Scientist: The target is a DUF7662 domain-containing protein from Clostridium.

Target sequence: MINDYKFQKLMDFFKQNQGNEIRLAYAEIEKIVGFKLCPSAYKYRPYWNSTKTHTITRAWIENGWKISYLKLGEYIEFKRD

Starting minibinder: NKYSEIIIDYELYDSERNGKTYISIIVFVKRNKEPEVYKIKDVPVRGGKEEVKRILKETYEEVLKELNQ

Backbone model:
């Protein structure tokens, strides 16, 4: 069984982005990854900041980005570290 | 291991590498005001609502056993 990272397409987005700041609506994230995020993504901040293995945060942290602002259920702003 | 709530959610996605559909389960455990991510588990599924329900139930029972150790 090949070990897939569920958010690989989001990771690729952050890897390829040349800017210093990004704002992504939830719908834009869902378009990038190709599936709807679960209800917990809309309800709980820990969905977005947990550093446990295979969480969504790996997609930007490993590429030198951090969340600069989280409007839960609406949009997320990122900046380079 | 005191807790007040176990929260289980999931996302369905198609793997581009092998063409299979996965149920990706995320489990939170609430001990205080805010839940924390406890476990993430990806399982290939063939489809069907009953298979998803079975996998979610098995995951819930697994987490219960772990937390009550």
């Amino acid at each position: 069984m090949i070990n897939d990272y569920k958010f690989q397409k989001l990771m690729d987005f952050f890897k390829q982005n040349q800017g210093n700041e990004i704002r992504l609506a939830y719908a834009e994230i869902e378009k990038i990854v190709g599936f709807k995020l679960c209800p917990s993504a809309y309800k709980y901040r820990p969905y977005w900041n947990s550093t446990k293995t295979h969480t969504i945060t790996r997609a930007w942290i490993e590429n030198g980005w951090k969340i600069s602002y989280l409007k839960l259920g609406e949009y997320i702003e990122f900046k380079r570290d | 291991n005191k807790y007040s709530e176990i929260i289980i959610d999931y996302e369905l996605y198609d793997s581009e590498r092998n063409g299979k559909t996965y149920i990706s389960i995320i489990v939170f455990v609430k001990r205080n005001k805010e839940p924390e991510v406890y476990k993430i588990k990806d399982v290939p599924v063939r489809g069907g609502k009953e298979e998803v329900k079975r996998i979610l139930k098995e995951t819930y029972e697994e987490v219960l056993k772990e937390l009550n150790q």

All structures and binding effects here come from computation rather than measurement.

What does I7M/K20Y do in the first round?

Colleague: Predicted affinity falls sharply. Binder Met7 lies against target Tyr44, as isoleucine did, and binder Tyr20 leans more fully on target Met1. However, binder Arg17 loses its salt bridge to target Asp4. Neither swap can be blamed alone, and the starting design remains the template on which swaps are made.

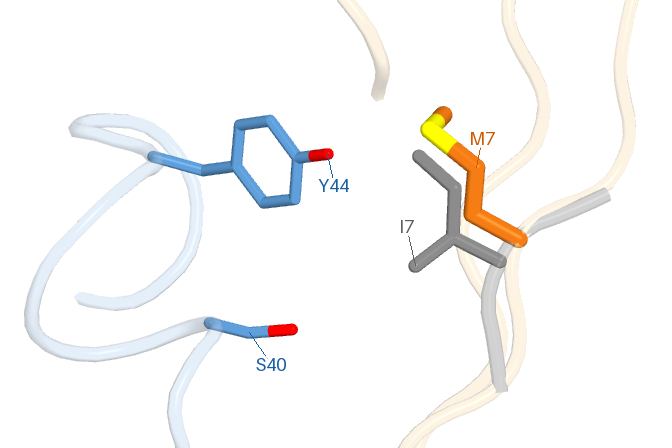
I7M near target Ser40 and Tyr44, with the old side chain gray, the new one orange and target residues blue. Throughout, dashed lines are the polar contacts of just the one model drawn; the description keeps to bonds found in a majority of the models.

Scientist: What about I7V/P35F?

Colleague: This is a better predicted binder and becomes the template. Both positions, on the binder's first and third strands, still touch target Tyr44. Phenylalanine may suit that ring better than proline, though the swaps aren't separated. The Arg17 salt bridge disappears here too, so its loss alone hardly explains the previous round.

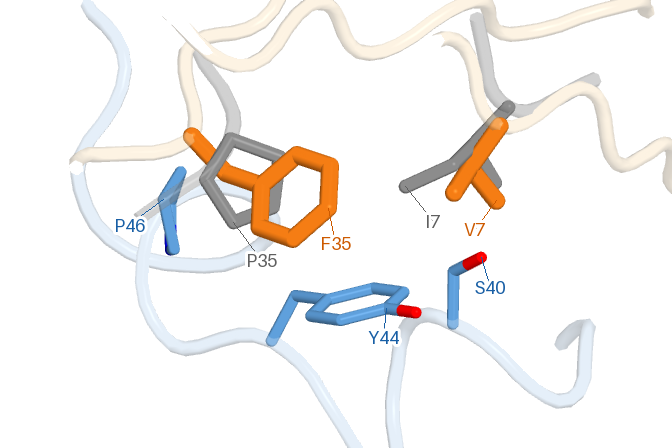
I7V/P35F with target Ser40, Tyr44 and Pro46.

Scientist: And E16P, in a binder loop?

Colleague: The predicted effect is positive, so Pro16 stays. The glutamate's salt bridge to target Lys9 goes, while binder Pro16 and Arg17 settle against target Tyr5 and binder Asp42 meets target Asn3. Proline restricts the backbone and may hold the loop against the aromatic ring.

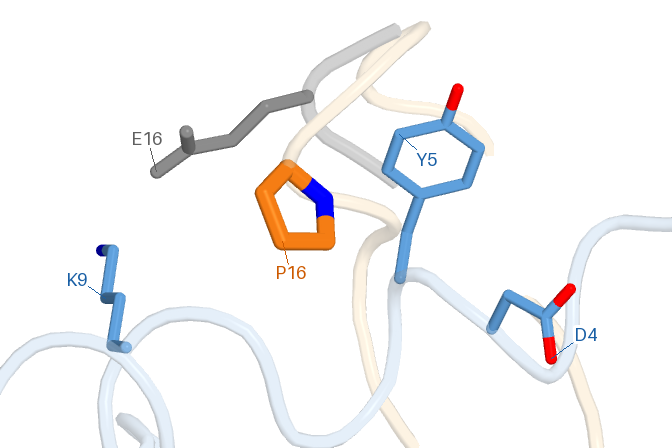
E16P with target Asp4, Tyr5 and Lys9.

Scientist: How does N18K fare?

Colleague: It scores far below the template and is dropped. The asparagine had no lasting contact. Lysine reaches target Met1, but binder Pro16 and Arg17 leave target Tyr5, suggesting that the loop is pulled out of a better arrangement.

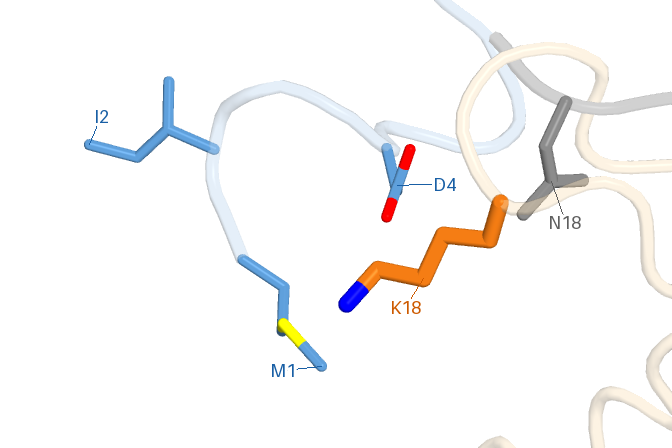
N18K with target Met1, Ile2 and Asp4.

Scientist: What happens with K49E, in the binder's helix?

Colleague: It is predicted to be neutral and isn't kept. Neither side chain engages the target consistently, which probably explains why reversing the charge matters so little.

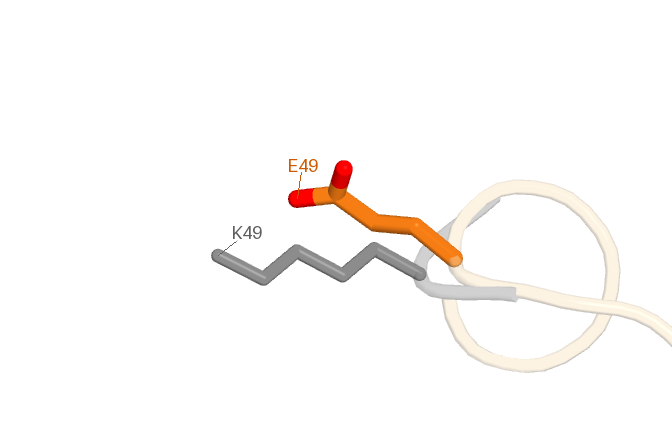
K49E, with no target residue near enough to draw.

Scientist: And N1Q/R17H/S24G?

Colleague: Predicted affinity rises, and all three enter the template. Binder position 1 stays clear of the target, and His17 takes over arginine's contact with target Tyr5. Binder Gly24 gives up serine's hydrogen bond to target Lys6, so that bond seems dispensable. The contacts don't reveal where the gain comes from.

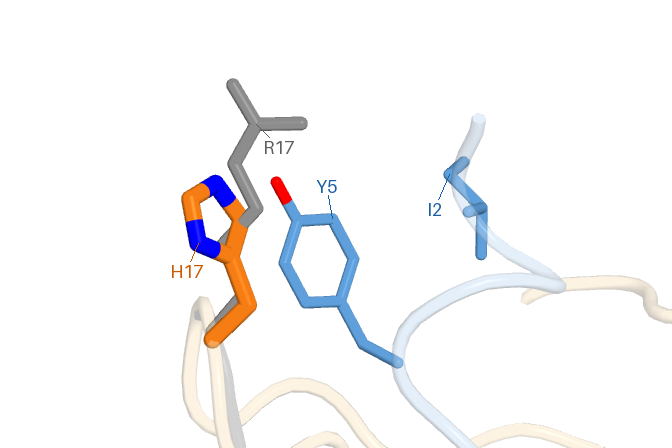
R17H with target Ile2 and Tyr5.

Scientist: What does adding a hydroxyl through F35Y do?

Colleague: It scores about level with the template, which keeps phenylalanine. Either ring rests on target Tyr44, so the hydroxyl apparently adds little.

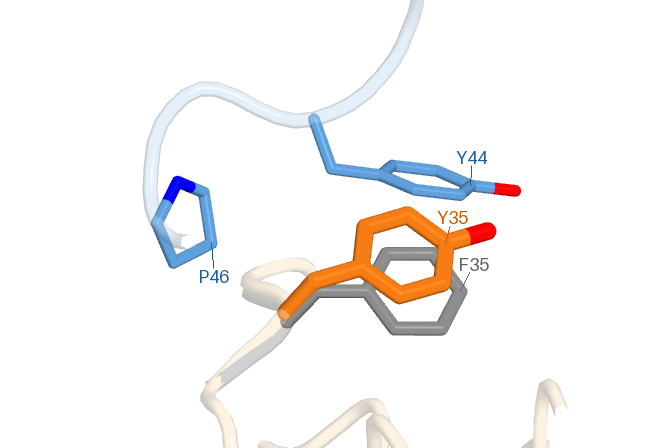
F35Y with target Tyr44 and Pro46.

Scientist: How about Y10R/Y38F?

Colleague: That is a poorer predicted binder, and both tyrosines stay. Binder position 10 only grazes target Cys38, before and after. Binder position 38 loses its backbone hydrogen bond to target Lys52. Phenylalanine has the same backbone, so the strand may have shifted, and either swap could be responsible.

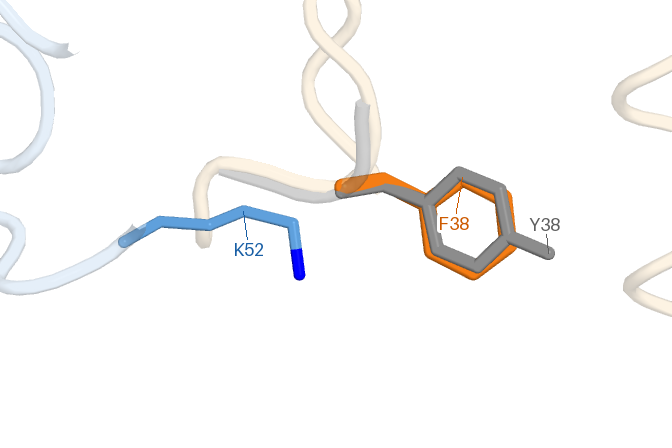
Y38F with target Lys52.

Scientist: What comes of P16S/V37E/D42A?

Colleague: The predicted effect is strongly negative, with no reliable binding arrangement, so the set is discarded. In the template, binder Pro16 touches target Tyr5, binder Val37 sits against target Pro46, Ser50 and Lys52, and binder Asp42 meets target Asn3. A looser loop, a charge in a packed site or a shortened side chain could each contribute.

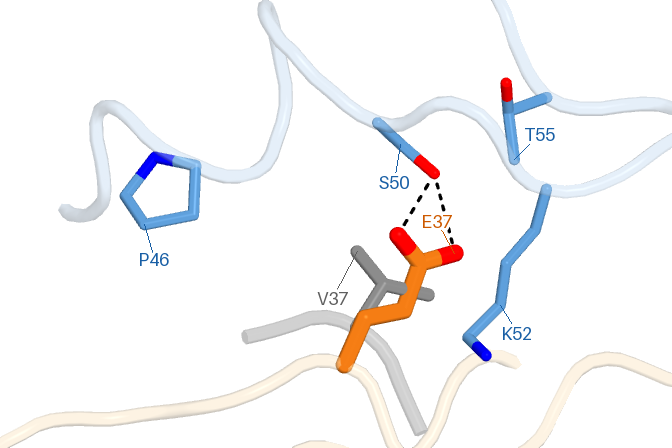
V37E with target Pro46, Ser50, Lys52 and Thr55.

Scientist: And Y10V by itself?

Colleague: Predicted affinity falls steeply, and the template stands. The complex can no longer be placed with confidence. Binder Tyr10 merely brushed target Cys38, so its contacts don't explain this. It may instead support the binder's fold.

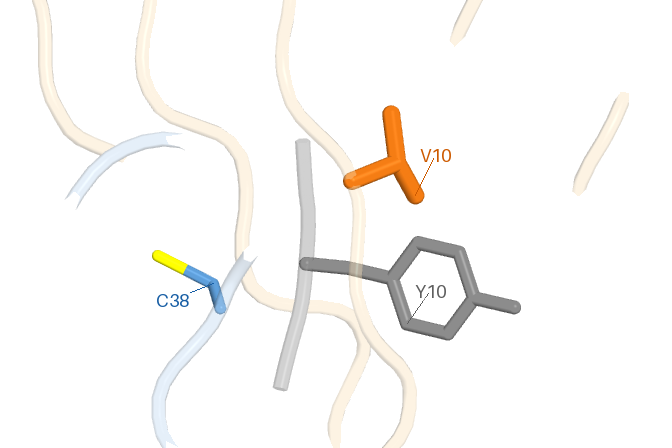
Y10V with target Cys38.

Scientist: What about E11H, on the same strand?

Colleague: It is predicted to be deleterious and isn't adopted. Binder Glu11 forms a salt bridge with target Lys6 and hydrogen bonds with target Tyr47 and the Cys38 backbone. Histidine still lies along target Phe35, Leu37 and Cys38, but its hydrogen bonds go to Lys6 and the Lys36 backbone. It apparently cannot replace the carboxylate's charge and geometry.

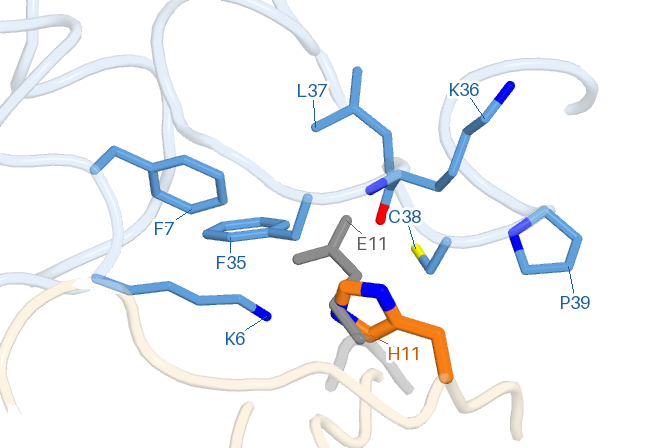
E11H with target Lys6, Phe35, Lys36, Leu37 and Cys38.

Scientist: How does D9R/Y38N turn out?

Colleague: It is a much poorer predicted binder, with no dependable docked structure, and is set aside. Binder Asp9 had hydrogen bonded to both the backbone and side chain of target Ser40. Long, positive arginine seems ill suited to that role, but the swap at binder Tyr38, whose backbone held target Lys52, could matter too.

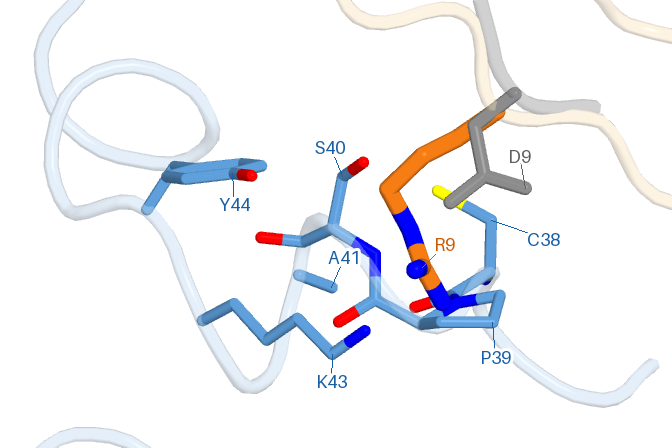
D9R laid onto the template's pose, with target Cys38, Pro39, Ser40 and Tyr44.

Scientist: And E11S?

Colleague: This scores far below the template, so Glu11 remains. Serine keeps only a contact with target Cys38, and the binder shifts position. It fares worse than histidine, suggesting that this site needs reach as well as negative charge.

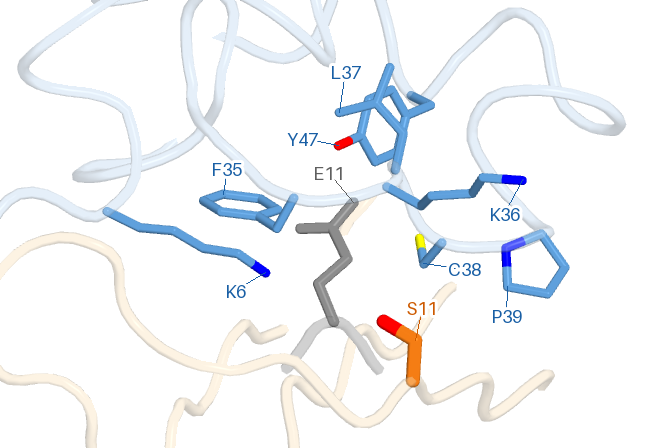
E11S with target Lys6, Phe35, Leu37, Cys38 and Tyr47.

Scientist: What does D42E do?

Colleague: Its predicted effect is strongly negative, and aspartate stays. Binder Asp42 rested on target Asn3, whereas glutamate only skims target Asp4 and Lys6. Binder Pro16 and His17 also come off target Tyr5. With the charge unchanged, the extra length is the likely problem.

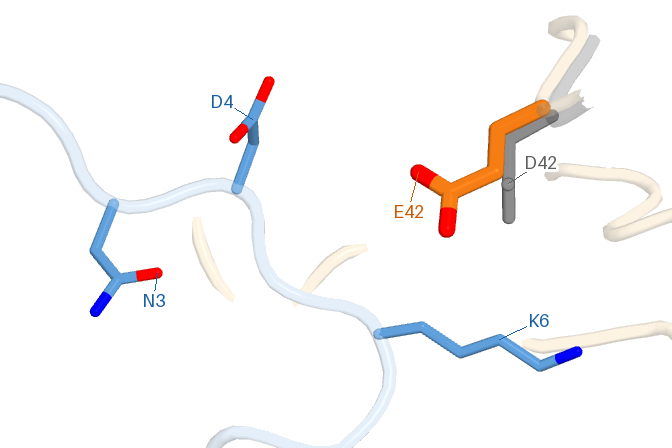
D42E with target Asn3, Asp4 and Lys6.

Scientist: What about S15Y?

Colleague: Predicted affinity falls, so the template is unchanged. Serine hardly reached target Tyr5, while tyrosine covers target Asp4, Tyr5 and Lys6 and hydrogen bonds to the Lys6 backbone. Yet binder Pro16, His17 and Asp42 lose their target partners. The bulky ring seems to displace more useful contacts.

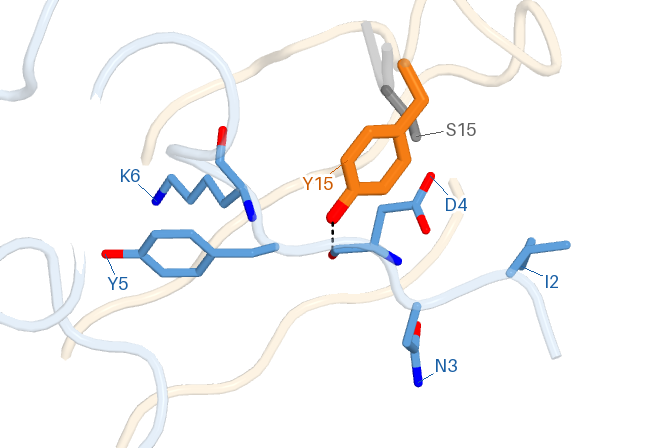
S15Y with target Asn3, Asp4, Tyr5 and Lys6.

Scientist: And Y10F/I26V/F28Y?

Colleague: The combination is predicted to be highly deleterious, gives no trustworthy complex and is dropped. On the binder's second strand, Ile26 had touched target Tyr47, and Phe28 had nestled among target Ser40, Tyr44, Pro46 and Tyr47. A smaller residue or added hydroxyl might spoil that fit, but changing binder Tyr10 could also explain it.

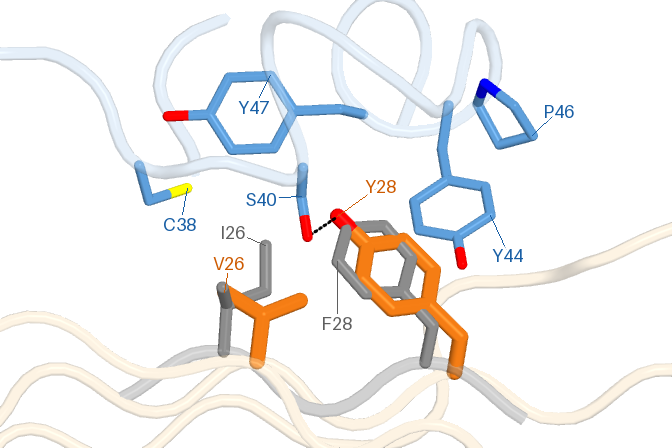
I26V/F28Y with target Ser40, Tyr44, Pro46 and Tyr47.

Scientist: How does E36M fare?

Colleague: Predicted affinity is essentially unchanged, and glutamate is retained. Both side chains only graze target Pro46, so their chemistry probably counts for little.

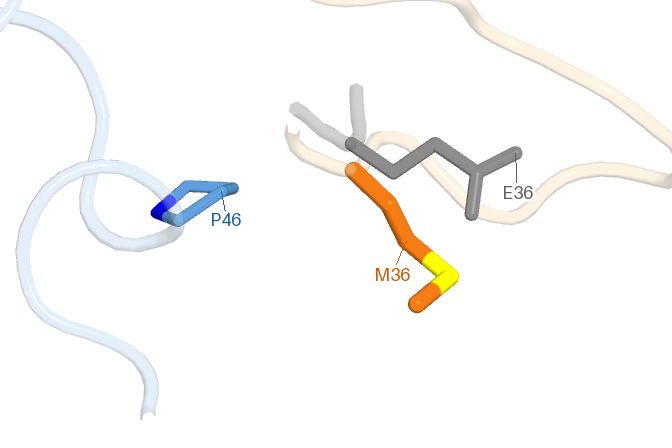
E36M with target Pro46.

Scientist: Which design is best overall?

Colleague: The one carrying N1Q/I7V/E16P/R17H/S24G/P35F. It is a far better predicted binder than the start, with a confidently modelled interface.

Its sequence is: QKYSEIVIDYELYDSPHNGKTYIGIIVFVKRNKEFEVYKIKDVPVRGGKEEVKRILKETYEEVLKELNQ

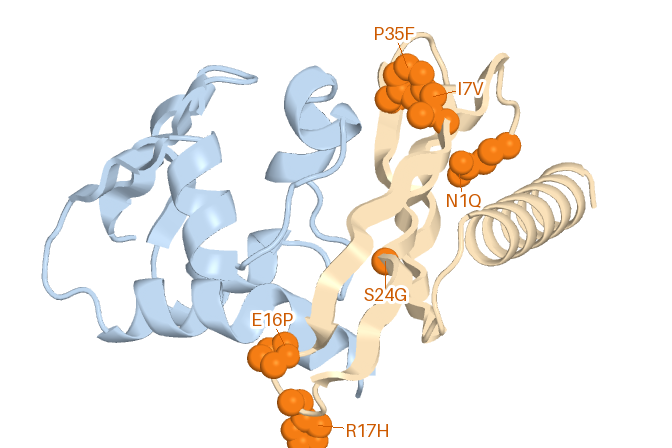
The final complex, with the target pale blue, the binder pale orange and side chains that differ from the start as orange spheres.

Scientist: So what does this target want from a binder?

Colleague: The predictions favor a strand with two acidic side chains: Glu11, reaching target Lys6, Tyr47 and the Cys38 backbone, and, on less direct evidence, Asp9 at target Ser40. Beside them, nonpolar binder Val7, Ile26, Phe28, Phe35 and Val37 cover the target patch around Tyr44, Pro46 and Tyr47, with either phenylalanine or tyrosine acceptable at 35. The backbone of binder Tyr38 holds target Lys52.

Near the target's N-terminus, the predictions favor a rigid Pro16, with His17 alongside it on target Tyr5, and a short Asp42 at target Asn3. They argue against bulk at binder position 15, lysine at 18, a longer acid at 42 and replacing Glu11 or Tyr10. An added contact is best avoided when it costs the existing fit.